Engineer: The target is Activator of Hsp90 ATPase homologue 1/2-like C-terminal domain-containing protein, from Bacteroidota, possibly a single domain of it: MTNNIGLTKDAGWQFGVRKTLPMKLETLWETFFSDRGLPYWNEGIDEDFSTFKEYSHIRTKWRHKDFTEDANLQIRFIPSKNKDKTTISFHVDKLKNESQREVAGKYWSKVIEDLKLLLET

The starting design is a 73-residue minibinder: ERTAKDMVAEQNIRMIAKALRKLGYEKEGDEFRKTWMPLTPNIGREIIDEFEKLLKILKKEYKKYKKKKKKKQ

Predicted starting complex, target first:
Amino acid sequence: MTNNIGLTKDAGWQFGVRKTLPMKLETLWETFFSDRGLPYWNEGIDEDFSTFKEYSHIRTKWRHKDFTEDANLQIRFIPSKNKDKTTISFHVDKLKNESQREVAGKYWSKVIEDLKLLLET
Amino acid sequence: ERTAKDMVAEQNIRMIAKALRKLGYEKEGDEFRKTWMPLTPNIGREIIDEFEKLLKILKKEYKKYKKKKKKKQ
Repeated sequence: MTNNIGLTKDAGWQFGVRKTLPMKLETLWETFFSDRGLPYWNEGIDEDFSTFKEYSHIRTKWRHKDFTEDANLQIRFIPSKNKDKTTISFHVDKLKNESQREVAGKYWSKVIEDLKLLLET
Repeated sequence: ERTAKDMVAEQNIRMIAKALRKLGYEKEGDEFRKTWMPLTPNIGREIIDEFEKLLKILKKEYKKYKKKKKKKQ
């Protein structure tokens, strides 16, 4: 179920999706940014990150193949209190309309599911 | 095989080069990136730690630089 309430004039359309995975922060981070993980999420990503905080989060531009302009992407890694689980969180903003938000939401939801399968094997 | 450590080195190099350019050292920023980016598969944690120290210094210098620009306006 999509949520339209996230729209603001300055941020445009936006969404967030997250998943808690049964692994330590270091394991998730190191797989995500390695050659094993990169192909699952790197398409359309601007390699010149505006923010890069090791074991924490990144911010960069991202463009879906159907878009004509970049969106903003934040990927955040949040360890559980016991550190036996880690939540990976994707937030996208500066989308131009509801159609783009739906496309982006489906795209990143699929990325998460594919990554889950990779990381659990 | 590229690892997450290689990504850390690459991003630090990009950020340092960008910070140098913002401070007005465009040639030095471009030379830093050209020199270090090809070496990322061989950059260990000791060098990464030094890059992180350098980036902190450059961020502080950029804040000073911005303050000077505001005062002159």

What does the site look like?

Analyst: The structures and binding changes are all computational predictions, not measurements. The target offers a hydrophobic patch of Phe33, Leu38, Phe49 and Phe52, bordered by acidic Glu30, Asp35, Glu47, Asp48 and Glu54. The binder lays its first helix across it, making contact through Ala4, Met7, Val8, Gln11, Arg14 and Met15. Binder Arg2 hydrogen-bonds through its backbone to target Asp35, and Arg45, in the binder's third helix, forms a salt bridge with target Glu54.

Engineer: The first trial is Glu1→Asn + Ala4→Ser. Glu1, in the binder's opening loop, grazes target Asp35, while Ala4 rests against target Glu30 and Phe33. What happens?

Analyst: Predicted binding is reduced. Asn1 still grazes Asp35, but Ser4 keeps only Glu30. A polar hydroxyl may suit the Phe33 ring poorly, though either substitution could be responsible.

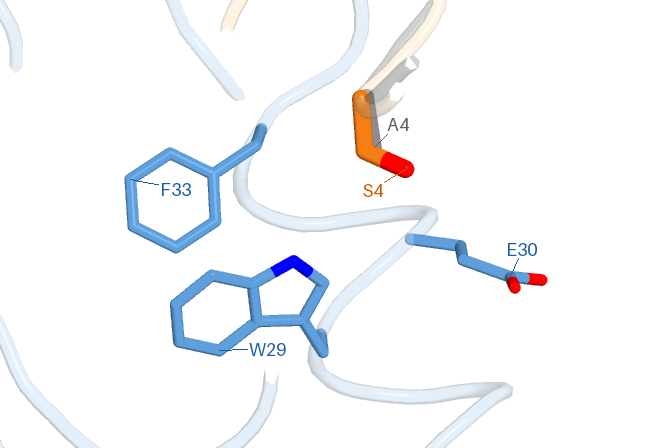
Ala4→Ser is shown with the old side chain gray, the new one orange, and target Trp29, Glu30 and Phe33 blue. Throughout, dashed lines are the polar contacts of just the one model drawn; only those that persist from model to model count as bonds in the text.

Engineer: What about Glu1→His alone, at that light contact with target Asp35?

Analyst: It is predicted to be harmful. The binder has no reliable placement, and so faint an original contact does not explain why.

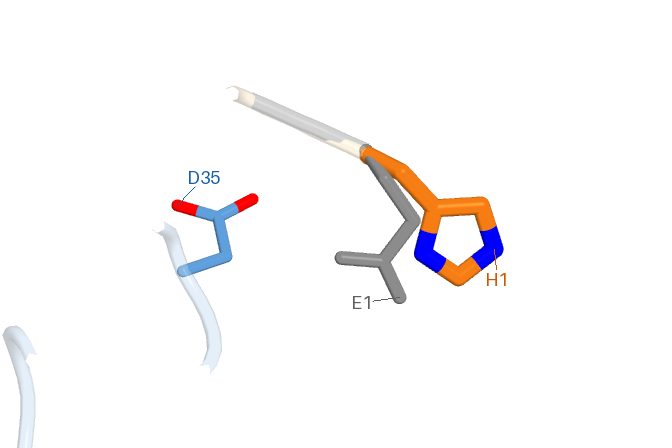
Glu1→His is shown with target Asp35.

Engineer: Lys18, in the first helix, brushes target Asp48 and Phe49. How does Lys18→Ile fare?

Analyst: Predicted binding is greatly reduced, and the binder's position becomes uncertain. A long, positive side chain probably suits this acidic edge better than a branched hydrocarbon.

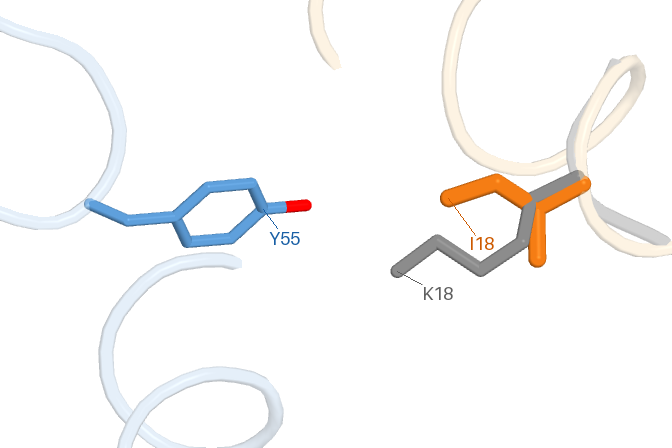
Lys18→Ile is shown with target Tyr55, the old binder laid onto the new pose.

Engineer: And Arg14→Gln + Lys18→Leu? Besides Lys18's light contacts, Arg14 lies against target Glu47 and Asp48, forming a salt bridge with Glu47.

Analyst: The pair is predicted to be very damaging. No dependable arrangement emerges. Removing two positive charges beside target acids is a plausible cause, but their shares cannot be separated.

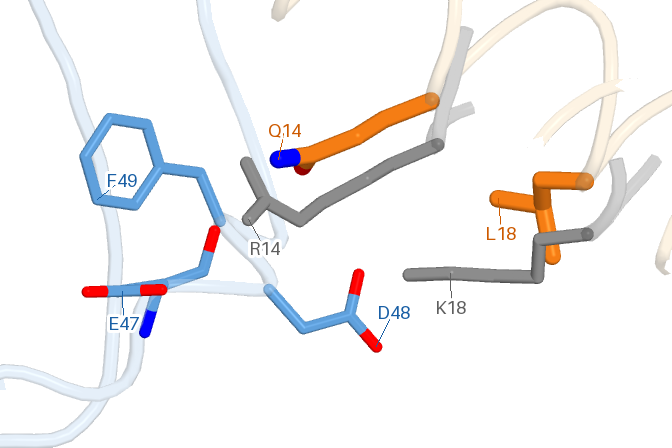
Arg14→Gln + Lys18→Leu is shown with target Glu47, Asp48 and Phe49.

Engineer: Ala4→Arg + Lys18→His changes the residue against target Glu30 and Phe33 and the one near target Asp48 and Phe49. What follows?

Analyst: This is expected to reduce affinity sharply. The binder's placement is unresolved. Arginine may crowd the space alanine fits, and histidine is mostly uncharged, but neither effect is isolated.

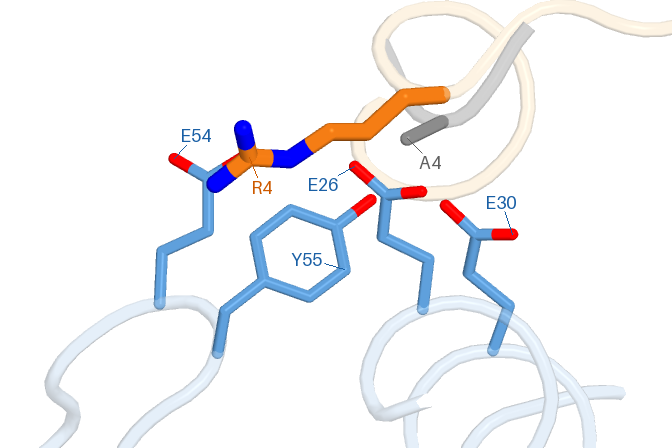
Ala4→Arg is shown with target Glu26, Glu30, Glu54 and Tyr55, the old binder laid onto the new pose.

Engineer: Thr3, in the opening loop, skims target Phe33 and Ser34. What does Thr3→His do?

Analyst: Predicted binding is essentially unchanged. Histidine makes the same marginal contacts, suggesting this side chain contributes little. The starting design stays in place.

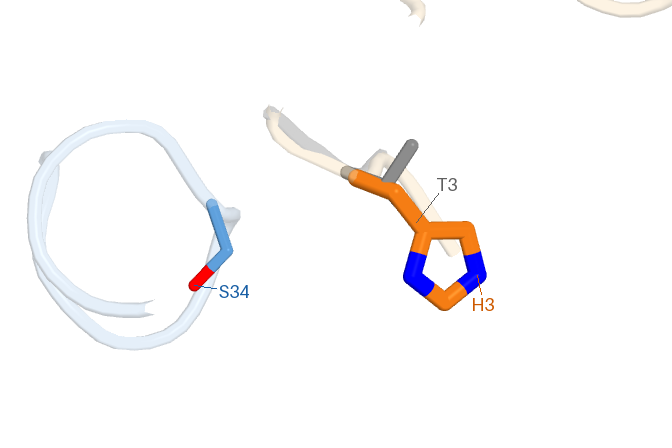
Thr3→His is shown with target Ser34.

Engineer: Val8, in the first helix, sits against target Phe52 and Glu54. What about Val8→Gln?

Analyst: It is predicted to be tolerated, but is not kept. Gln8 holds on to Phe52 and loses Glu54, so that second contact seems dispensable here.

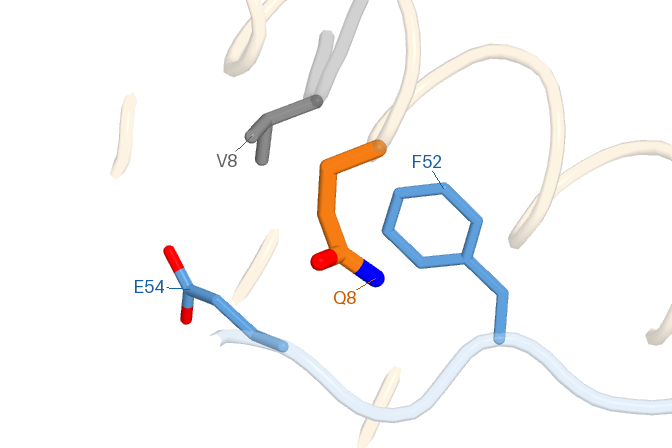
Val8→Gln is shown with target Phe52 and Glu54.

Engineer: How does Glu1→Met fare, replacing the glutamate that grazes target Asp35?

Analyst: Predicted binding is reduced, with no trustworthy placement. Every trial replacing Glu1 has fallen behind, although its contacts offer no clear reason.

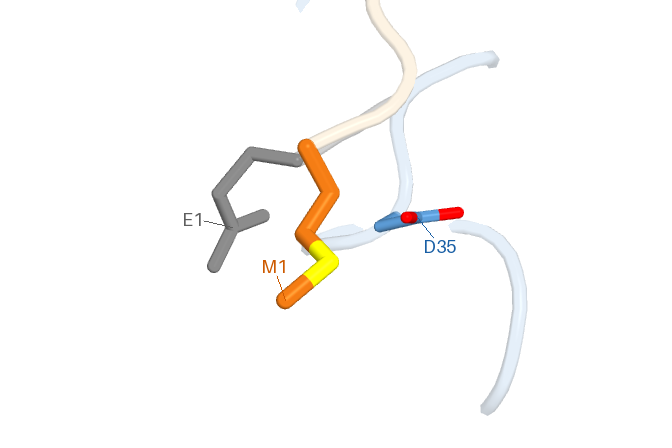
Glu1→Met is shown with target Asp35.

Engineer: And Lys18→Arg, where lysine brushes target Asp48 and Phe49?

Analyst: Predicted binding is improved, making this the best design so far. Arg18 hydrogen-bonds to the backbone of Phe49. Arginine keeps the charge that isoleucine, leucine and histidine give up, and its longer reach and extra hydrogen-bond donors probably allow the new bond.

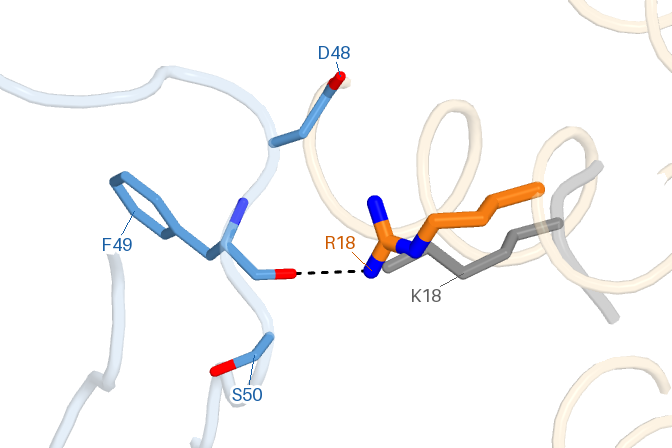
Lys18→Arg is shown with target Asp48, Phe49 and Ser50.

Engineer: With Arg18 carried forward, what does Asn12→Phe do? Asn12 is in the first helix and has no consistent target contact.

Analyst: It is predicted to be harmless, but is not adopted. Phe12 finds no lasting partner either. Binder Met7 loses target Phe52, while binder Glu52 is no longer near the like charge of target Glu54, changes that may offset each other.

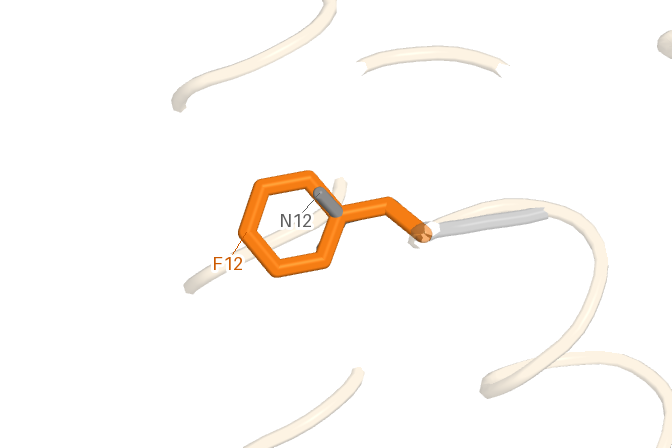
Asn12→Phe is shown with no target residue close enough to draw.

Engineer: Ala19, on the same helix, also lacks a regular target partner. What about Ala19→Leu?

Analyst: Predicted binding is about the same, so alanine stays. Leucine does not engage the target either, and its extra hydrophobic surface presumably goes unused.

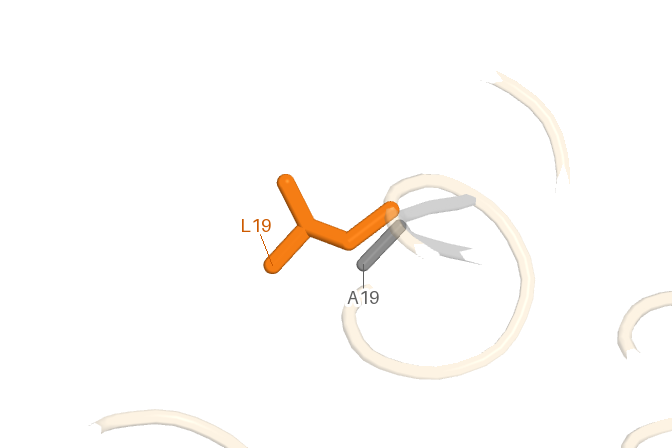
Ala19→Leu is shown with no target residue near enough to include.

Engineer: Met7, in the first helix, nestles against target Phe33, Leu38 and Phe52. How does Met7→Phe do?

Analyst: It is predicted to be tolerated, without displacing the best design so far. Phe7 keeps those contacts and adds target Phe49. However, binder Gln11 loses a hydrogen bond to the Phe49 backbone, and binder Met15 loses target Thr51 and Phe52. Gains and losses may cancel.

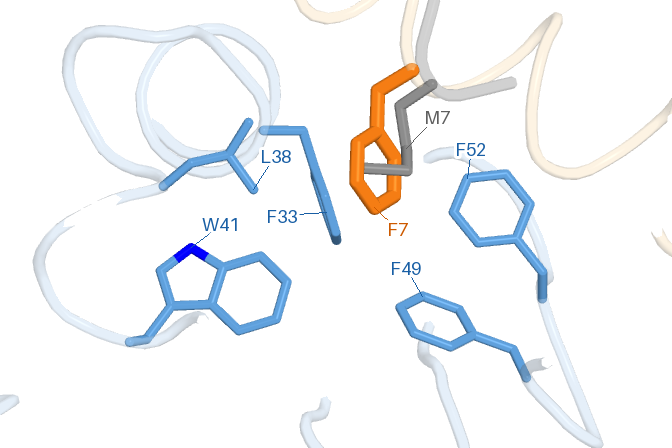
Met7→Phe is shown with target Phe33, Leu38, Trp41, Phe49 and Phe52.

Engineer: What about Met7→Phe + Asn12→Phe, replacing both the methionine on the hydrophobic patch and the unengaged asparagine?

Analyst: The pair is expected to enhance affinity, and both are carried forward. Phe7 meets target Phe33, Leu38, Phe49 and Phe52, and Phe12 now reaches Phe52 too. Binder Gln11 again loses its bond to Phe49, and binder Glu52 is clear of target Glu54. Neither substitution helps alone, so the rings appear to cooperate, perhaps by enclosing Phe52 together.

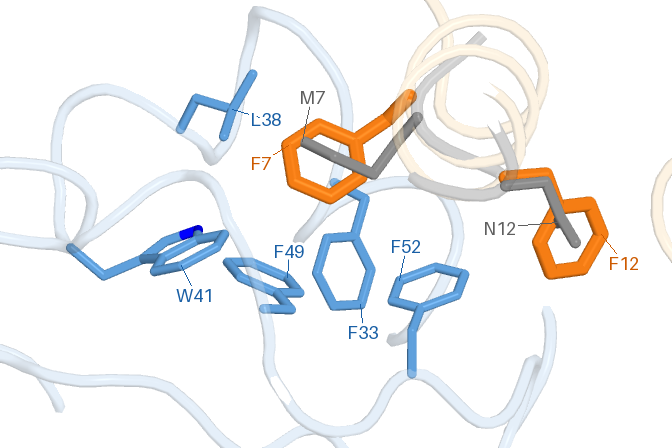
Met7→Phe + Asn12→Phe is shown with target Phe33, Leu38, Trp41, Phe49 and Phe52.

Engineer: Phe7→Trp + Arg45→Asp alters that ring on the patch and the third helix's salt bridge to target Glu54. What is the result?

Analyst: It is predicted to be severely damaging. The binder cannot be placed with confidence. Tryptophan may be too bulky, and aspartate could repel Glu54, but this trial cannot distinguish the two.

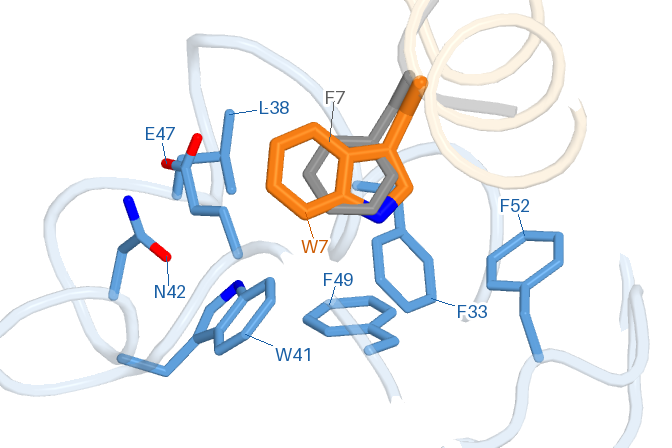
Phe7→Trp is shown with target Phe33, Leu38, Trp41, Asn42, Glu47, Phe49 and Phe52.

Engineer: Met15, in the first helix, now leans on target Phe52. What does Met15→Ile do?

Analyst: It is expected to reduce affinity. Ile15 only skims Phe52, probably because the shorter, branched side chain lacks methionine's flexible reach.

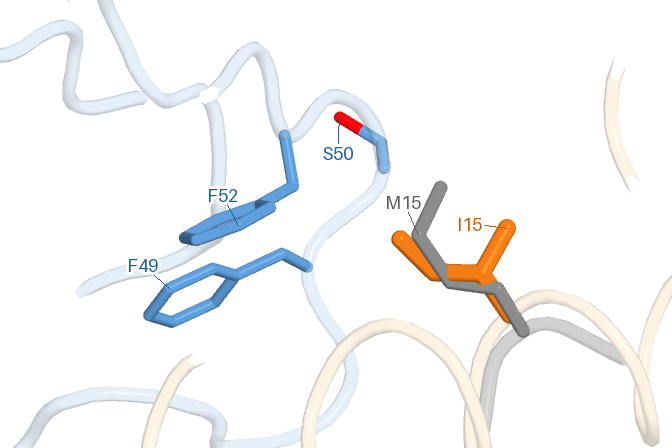
Met15→Ile is shown with target Phe49, Ser50 and Phe52.

Engineer: Its neighbor Arg14 now forms salt bridges with target Glu47 and Asp48. How about Arg14→His?

Analyst: Predicted binding is greatly reduced. His14 hardly reaches either acid, and the salt bridges vanish. Length and positive charge both seem important, consistent with the earlier trial containing Gln14.

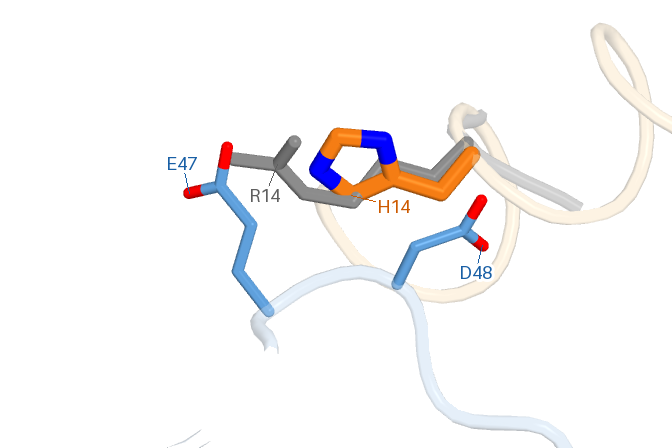
Arg14→His is shown with target Glu47 and Asp48.

Engineer: Val8 still sits against target Phe52 and Glu54. What happens with Val8→Glu?

Analyst: It is predicted to be harmful. Glu8 keeps both contacts but puts a negative charge beside Glu54, and a new salt bridge from binder Arg2 to target Asp35 does not compensate. Since similarly sized glutamine is tolerated in the starting design, repulsion is the likely cause.

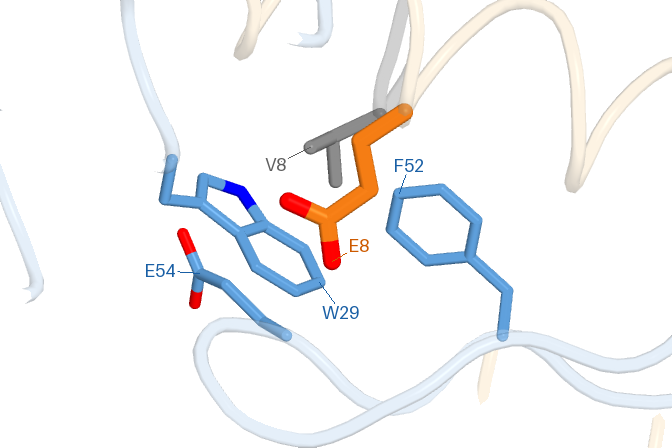
Val8→Glu is shown with target Trp29, Phe52 and Glu54.

Engineer: And Val8→Ala, at the same contact with target Phe52 and Glu54?

Analyst: It is predicted to be advantageous and is kept. Ala8 retains both contacts, although binder Glu52 is again near target Glu54. The contacts do not explain the gain; alanine may fit more easily, or stabilize the helix better than valine.

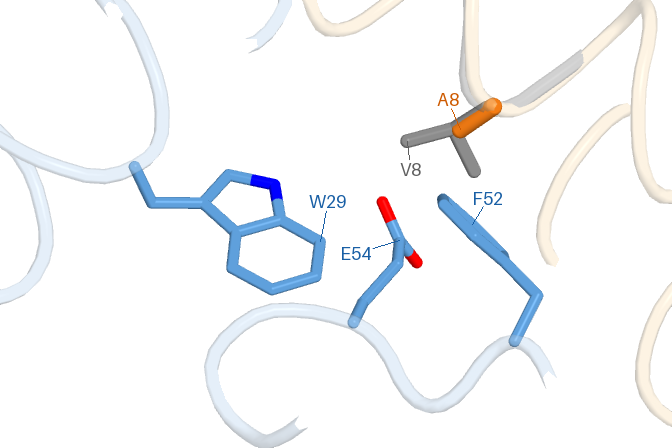
Val8→Ala is shown with target Trp29, Phe52 and Glu54.

Engineer: Which design is best overall?

Analyst: The one carrying Met7→Phe + Val8→Ala + Asn12→Phe + Lys18→Arg. Its predicted binding is greatly improved over the start, and its interface is modelled with confidence. Its sequence is: ERTAKDFAAEQFIRMIARALRKLGYEKEGDEFRKTWMPLTPNIGREIIDEFEKLLKILKKEYKKYKKKKKKKQ

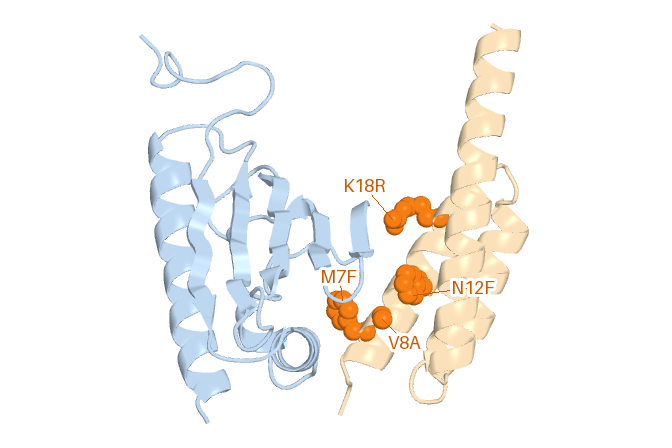
The whole final complex is shown with the target pale blue, the binder pale orange, and side chains that differ from the start as orange spheres.

Engineer: What does this target want from a binder?

Analyst: The predictions favor a helix with an aromatic center and positive charges at the edges. In the center, binder Phe7 covers target Phe33, Leu38, Phe49 and Phe52, helping only when paired with Phe12. That second ring and the small Ala8 both lie against target Phe52 and Glu54. Around them, binder Arg14 pairs with target Glu47, Arg18 with target Asp48 and the Phe49 backbone, and Arg45 with target Glu54.

In support, binder Ala4 fits against target Glu30 and Phe33, and flexible Met15 reaches target Thr51. Binder Arg2 and Gln11 hydrogen-bond to target Asp35 and the Glu47 backbone respectively, though no trial varies them.

The predictions disfavor shorter, uncharged side chains at binder positions 14 and 18, an acid at 8, isoleucine at 15 and, for unclear reasons, replacing Glu1. Serine or arginine at 4, tryptophan at 7 and aspartate at 45 also look risky, but that evidence comes only from paired substitutions.